The target is YcgZ from Pantoea: MRQNGLPPSGKTSSLAHYFSQIDHPHQLETLGRIAVEILRENKPVSRRIICLKLIGYLEKATCEEDALHYRELLAMLFSQ

The starting antibody Fv, with each chain numbered sequentially: VH: QITLKESGPTLVKPTQTLTLTCTFSGFSFSSAGAVVSWIRQPPGKALEWLASIYRFAPPKYNPSLKSRLTVTKDTSKNQVVLTMTNMDPVDTATYYCARADLFDLAYWGQGTLVTVSS VL: DIQMTQSPSSLSTSVGDRVTITCRASQDVYYYLAWYQQKPGKAPKLLIYDADDLGSGVASRFSGSGSGTDFTFTISSLQPEDVATYFCQQNGKQPYTFGQGTKLEIK

Structure prediction before any mutation:
Amino acid sequence: MRQNGLPPSGKTSSLAHYFSQIDHPHQLETLGRIAVEILRENKPVSRRIICLKLIGYLEKATCEEDALHYRELLAMLFSQ
Amino acid sequence: QITLKESGPTLVKPTQTLTLTCTFSGFSFSSAGAVVSWIRQPPGKALEWLASIYRFAPPKYNPSLKSRLTVTKDTSKNQVVLTMTNMDPVDTATYYCARADLFDLAYWGQGTLVTVSS
Amino acid sequence: DIQMTQSPSSLSTSVGDRVTITCRASQDVYYYLAWYQQKPGKAPKLLIYDADDLGSGVASRFSGSGSGTDFTFTISSLQPEDVATYFCQQNGKQPYTFGQGTKLEIK
Repeated sequence: MRQNGLPPSGKTSSLAHYFSQIDHPHQLETLGRIAVEILRENKPVSRRIICLKLIGYLEKATCEEDALHYRELLAMLFSQ
Repeated sequence: QITLKESGPTLVKPTQTLTLTCTFSGFSFSSAGAVVSWIRQPPGKALEWLASIYRFAPPKYNPSLKSRLTVTKDTSKNQVVLTMTNMDPVDTATYYCARADLFDLAYWGQGTLVTVSS
Repeated sequence: DIQMTQSPSSLSTSVGDRVTITCRASQDVYYYLAWYQQKPGKAPKLLIYDADDLGSGVASRFSGSGSGTDFTFTISSLQPEDVATYFCQQNGKQPYTFGQGTKLEIK
């Protein structure tokens, strides 16, 4: 157990590098929703798990606007 | 259960085009997170990443070889094909296809040695 | 491109010894580093991913640590079947690059 009351989350903090240029409200909303979903599943917020969530959303997308949205987020994690 | 196997010629002449096929089973490209990568290893030397192919994104290539590489997929046959143009003896290597769970290469084919000589 | 430099290039130790191999990245790769074992004539086998996570079915004597640019791979008690070449690989930034390898032998 860590003494300062907050665990280090180095693996979580590294995600800022991949998303450093995101400030579009819809992208921020999607990532926020994904983070909450991951935490509710008692899983770490990681590059791999975010990618799996985005792939799931892409597979369920019913319009091209949503599909493009998820592909753009995925590209930030894979192209970096 | 997951297996990959490389197939194609084992001997090519300089300037020829190499075509290798990766046939896999126990997963399909419709599987979430599946990434197939091509990696090569010259005899006694380090591994070198060549390309990765995704379900939801364009293929990515090693920039040092990008002008010579093309990767395509045939999801109905569970196959990925690597094409490498203008082969040279320095390209002699064992060529692997491998499946990543997004980023980490957990499953590898046995590899196929490709020799480039006159 | 991010260069990965391993140390030592070769190592000869005794069964039961603790083995330590280091890997240095030329740029920050955060924790996106994997370790592979390769025996002669065989494909690599994933041992460690995300710097310190054990691959499926991998013996607990293998471990990894580090972040950023400096990484360590450890075998807590060397076994005869661990004779192999060990490689690090970064997958934080394309092109994904491998270390040159460390050949491990038993005295």

All structures and changes in binding described here are computed predictions, not laboratory measurements.

Problem: Light Q94, in CDR-L3, only grazes target F78 and S79. What does light Q94L do?

Solution: It is predicted to be advantageous, and the mutant becomes the incumbent, the best design so far and the base for further mutations. Leucine rests against target Q80, and may suit this end of the target better than a polar amide. Elsewhere, light Y49 gains contact with target R48, while heavy R55 stops packing against target E59.

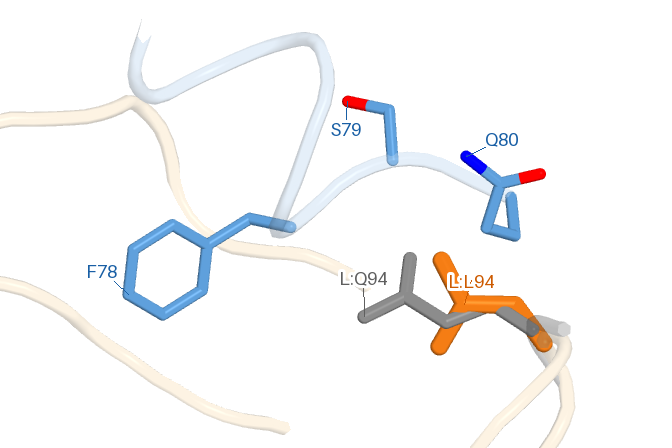
Light Q94L beside target F78, S79 and Q80, with the old side chain gray, the new one orange and target residues blue. In every panel, a dashed line is a polar contact in that particular model; some don't hold up in repeat predictions, and the text doesn't count them.

Problem: Heavy D104, in CDR-H3, forms a salt bridge with target R48. How does heavy D104L fare?

Solution: It is expected to hurt. Leucine finds no lasting contact, and light D50 also loses its bridge to target R48, although heavy D101 gains one. Either the missing charge or a greasy group in polar surroundings could be responsible.

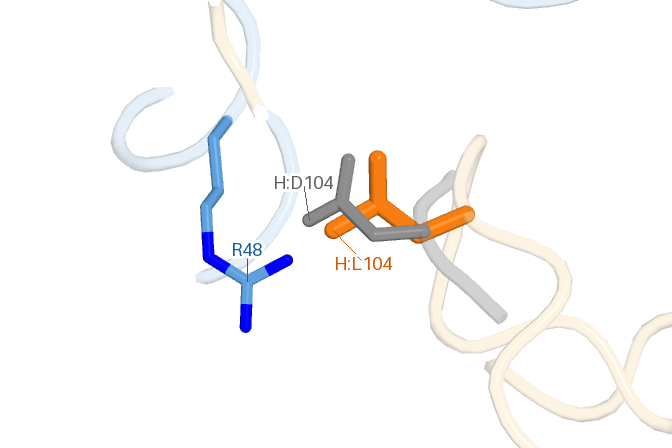
Heavy D104L with target R48.

Problem: What if heavy D104S replaces the same salt-bridging aspartate with a small polar residue?

Solution: This is predicted to be tolerated, without displacing the incumbent. Serine also makes no lasting contact, and heavy D101 again bridges to target R48 as light D50 lets go. The original bridge thus looks dispensable, and leucine's penalty more likely comes from its bulk or hydrophobicity.

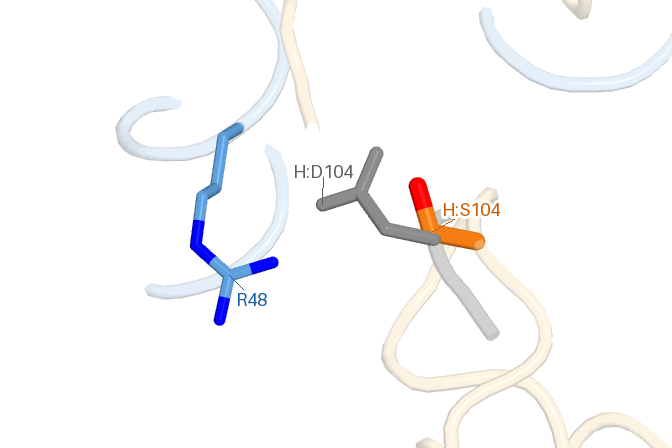
Heavy D104S with target R48.

Problem: Heavy F56, in CDR-H2, lies against I55 and L58 on a target helix. What follows from heavy F56V?

Solution: The mutation is predicted to be damaging. Valine touches target L58 and R71 but not I55. A short, branched side chain probably covers this nonpolar patch less well than a broad ring.

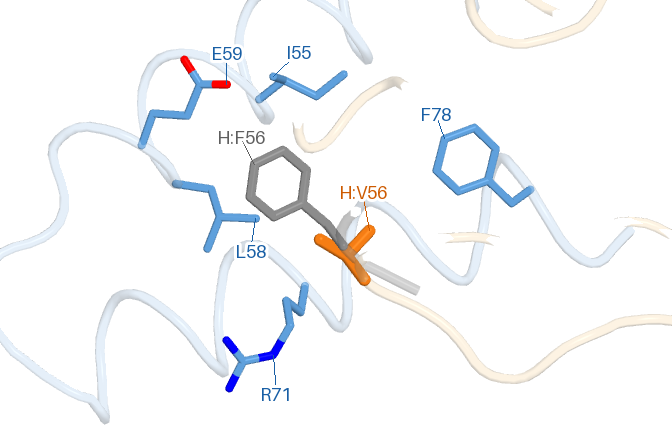
Heavy F56V among target I55, L58, E59, R71 and F78.

Problem: Heavy F56 touches target I55 and L58, and heavy F103, in CDR-H3, touches target R47, C51 and F78. Light Y32, in CDR-L1, lies against target S14, Y18 and R47, hydrogen bonding to the serine. What about heavy F56Y + heavy F103Y + light Y32E?

Solution: The combination is expected to hurt. Heavy Y56 trades target I55 for R71, and heavy Y103 leaves target C51 while bonding to the R48 backbone. Light E32 forms a salt bridge with target R47 but loses S14. The new polar links may not repay the lost packing, though no single mutation can be blamed.

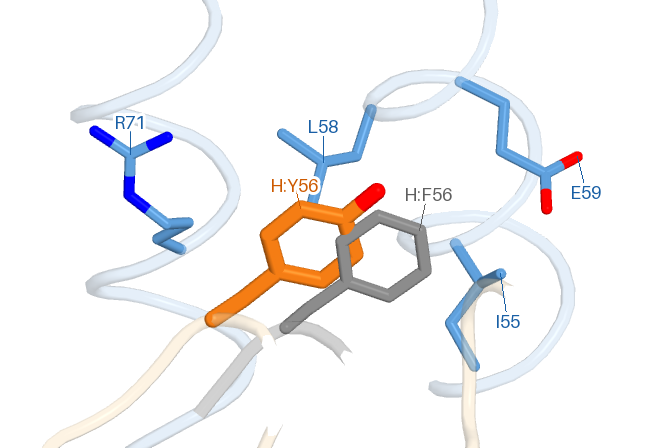
Heavy F56Y near target I55, L58, E59 and R71.

Problem: Light Y30, in CDR-L1, leans on target S14 and H17. What happens with light Y30S?

Solution: Predicted binding is about unchanged, and the incumbent stays. Serine gives up the ring's packing but hydrogen bonds to target S14, which plausibly compensates.

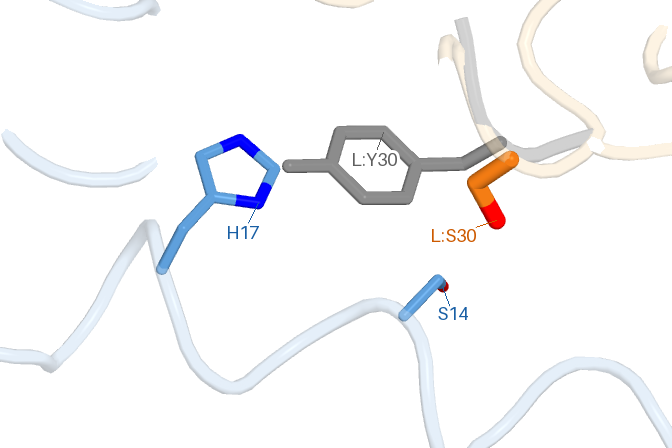
Light Y30S beside target S14 and H17.

Problem: Heavy Y54, in CDR-H2, sits against target F78. What is the effect of heavy Y54V?

Solution: It is predicted to be tolerated, but is not carried forward. Valine has no consistent contact with the target, suggesting that this ring adds little while other binder residues cover target F78.

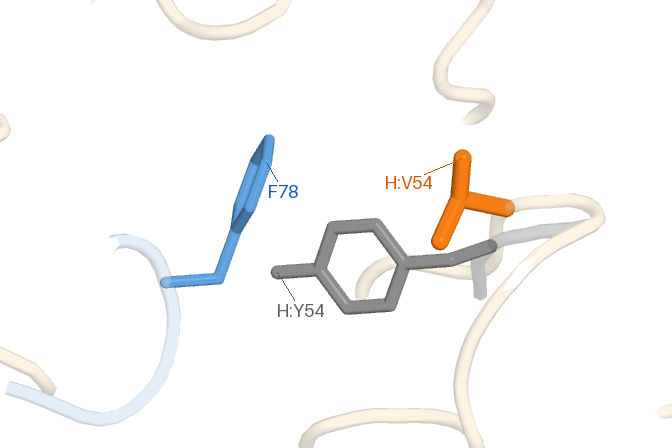
Heavy Y54V with target F78.

Problem: How does heavy Y54R fare at that same position beside target F78?

Solution: This one is predicted to be damaging. Arginine still touches target F78, so lost contact is no explanation. Since valine is accepted, the cost may lie in bringing a charge to a hydrophobic patch.

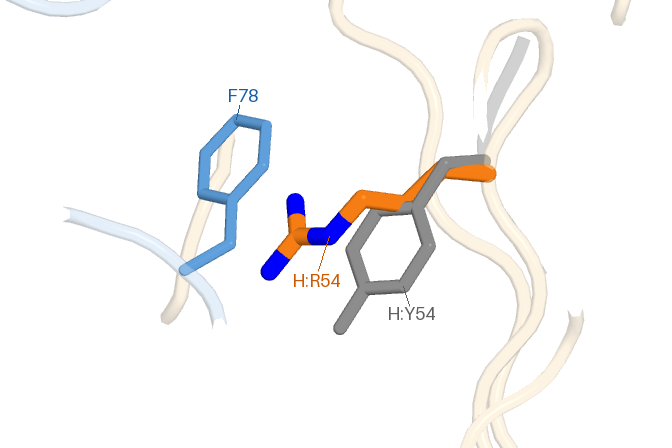
Heavy Y54R with target F78.

Problem: Heavy F56 covers target I55 and L58, light Y31 in CDR-L1 touches target K11, and light Y96 in CDR-L3 just brushes target F78. What comes of heavy F56I + light Y31I + light Y96W?

Solution: Together they are expected to hurt. Heavy I56 meets target L58 and E59, light I31 meets target K11 and S14, and light W96 settles against target F78. Light Y32 loses its hydrogen bond to target S14. Removing the heavy F56 ring may contribute, as with valine, but the effects cannot be separated.

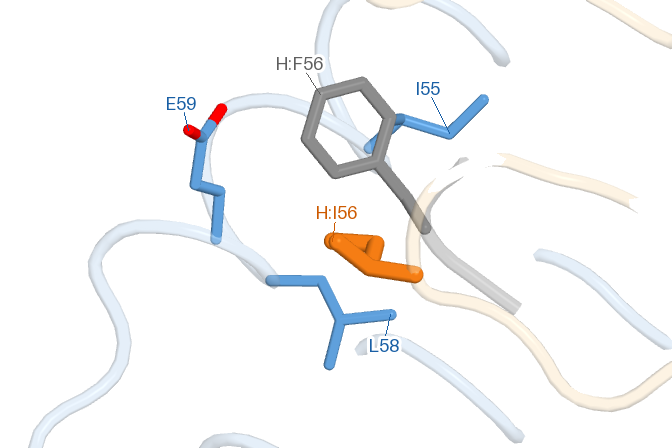
Heavy F56I near target I55, L58 and E59, with the old binder laid onto the new pose.

Problem: Heavy V35, in CDR-H1, has no regular contact with the target. What does heavy V35I do?

Solution: It is expected to help, and joins light L94 in the incumbent. Longer by one carbon, isoleucine reaches target F78, probably filling a gap beside the ring. Heavy S31 also gains a hydrogen bond to target E59, while heavy A32 and F56 pick up target L58 and A75, respectively.

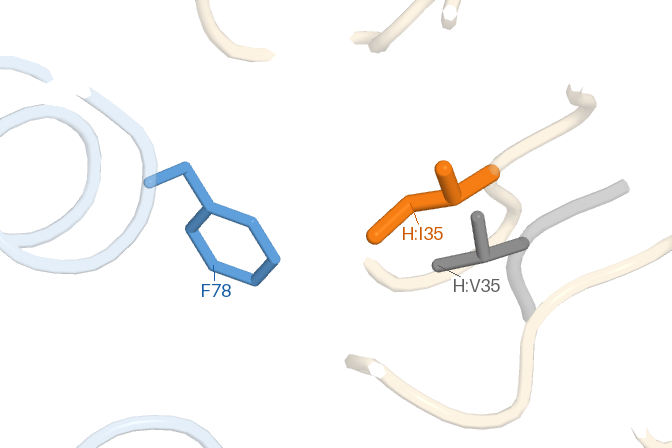
Heavy V35I with target F78.

Problem: Heavy G33, in CDR-H1, hardly reaches target I55. How does heavy G33A compare?

Solution: The added methyl is predicted to be tolerated, and the incumbent keeps glycine. Alanine is just as marginal a contact. Heavy A32 shifts from target L58 to I55 and light L94 loses hold of target Q80, with no clear net effect.

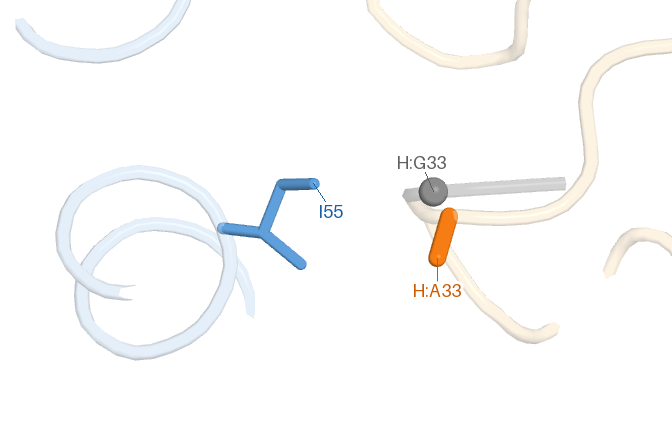
Heavy G33A with target I55.

Problem: Light Y31 rests on target K11. What happens with light Y31A?

Solution: The mutation is predicted to be damaging. Alanine still touches target K11, so local contacts do not explain the result. Heavy S31 and A32 lose their hydrogen bonds to target E59 as CDR-H2 gains contacts, hinting at a change in how the antibody sits.

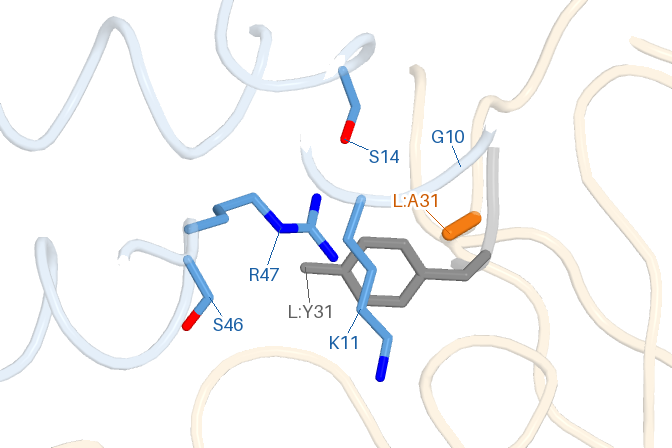
Light Y31A among target G10, K11, S14, S46 and R47.

Problem: Light L94 now lies against target S79 and Q80, sharing a backbone hydrogen bond with the latter. What about light L94V?

Solution: It is expected to hurt. Valine only skims target F78 and Q80, and the hydrogen bond disappears. Hydrophobicity alone seems insufficient here, and leucine's reach and shape probably matter.

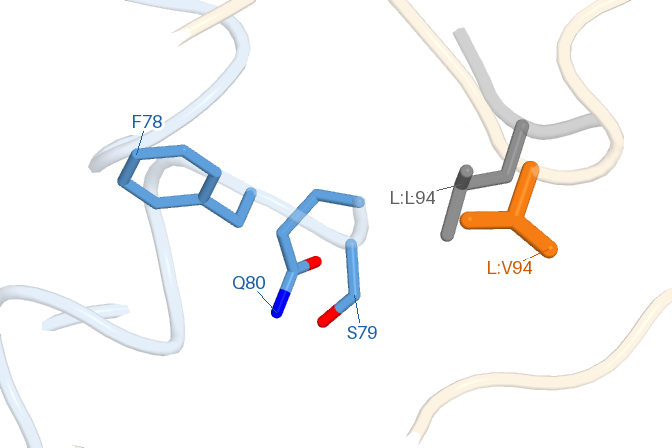
Light L94V beside target F78, S79 and Q80.

Problem: Heavy D104 pairs with target R48, light Y32 contacts target S14, Y18 and R47, and light K93 in CDR-L3 grazes target H17 and Q80. How does heavy D104W + light Y32S + light K93Y fare?

Solution: The set is predicted to be severely damaging. Heavy W104 finds no stable partner on the target. Light S32 hydrogen bonds to target Y18 and R47 but loses the ring's packing, and light Y93 meets target H17. A bulky hydrophobe at heavy 104 and the missing ring at light 32 are both plausible causes, neither tested alone.

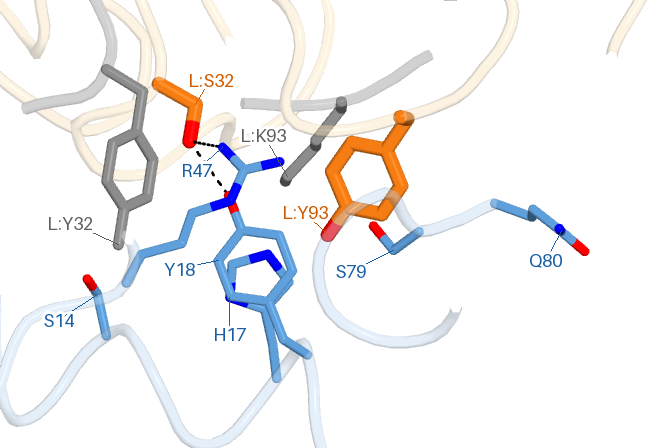
Light Y32S + light K93Y among target S14, H17, Y18, R47, S79 and Q80.

Problem: Heavy S30, in CDR-H1, makes no lasting target contact, heavy R55 in CDR-H2 brushes target R71, and framework residue light Y49 lies against target R48. What results from heavy S30R + heavy R55S + light Y49R?

Solution: The trio is predicted to be advantageous and enters the incumbent. Heavy R30 and S55 engage the target no more than their predecessors. Light R49 touches target R48 despite their like charges, perhaps eased by nearby aspartates. Heavy F103 gains contact with target R48, while hydrogen bonds to target E59 and R47 are lost. These contacts do not clearly explain the gain, and no one mutation can take the credit.

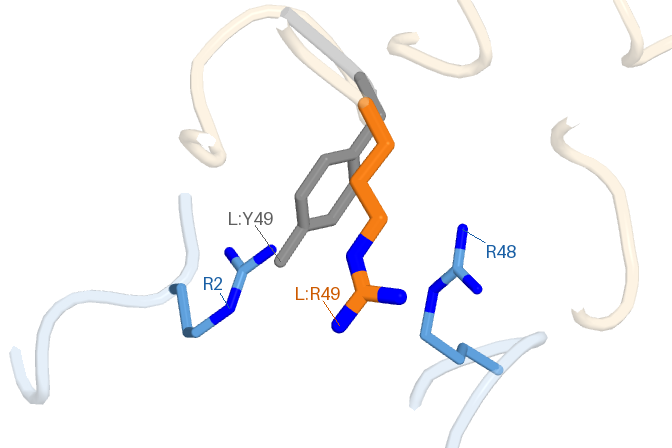
Light Y49R with target R2 and R48.

The best design overall carries heavy S30R + V35I + R55S and light Y49R + Q94L, and is predicted to bind far better than the start: VH: QITLKESGPTLVKPTQTLTLTCTFSGFSFRSAGAIVSWIRQPPGKALEWLASIYSFAPPKYNPSLKSRLTVTKDTSKNQVVLTMTNMDPVDTATYYCARADLFDLAYWGQGTLVTVSS VL: DIQMTQSPSSLSTSVGDRVTITCRASQDVYYYLAWYQQKPGKAPKLLIRDADDLGSGVASRFSGSGSGTDFTFTISSLQPEDVATYFCQQNGKLPYTFGQGTKLEIK

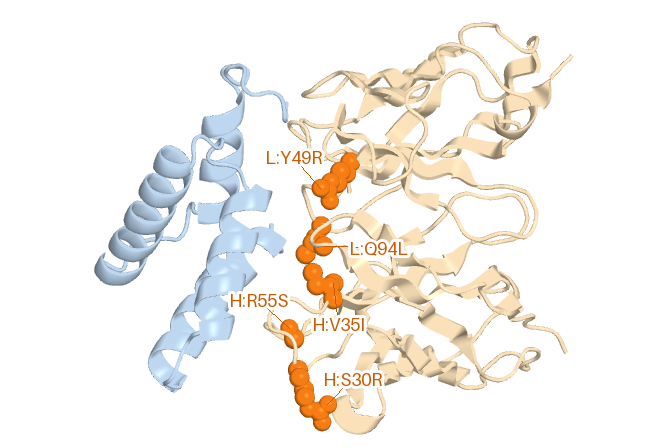
The final complex, with the target pale blue, the binder pale orange and side chains that differ from the start as orange spheres.

The predictions favor a hydrophobic cluster around target F78. Heavy L102 and F103 cover it along with the target helix bearing R48 and C51, heavy I35 reaches it where valine does not, and heavy F56 extends the cover to target R71, L74 and A75. Heavy 56 does better with phenylalanine than valine, whereas heavy 54 accepts valine but fares worse with arginine. Beside target Q80, light 94 favors leucine over glutamine or valine.

Around target S14, Y18 and R47, the predictions support keeping light Y31 and probably light Y32, though the latter is changed only in combinations. Light 30 can be tyrosine or serine. Target R48 is met by heavy D101, heavy D104 and light D50, and heavy 104 is best kept small and polar, avoiding large hydrophobes. Heavy R30, heavy S55 and light R49 are supported only as a set.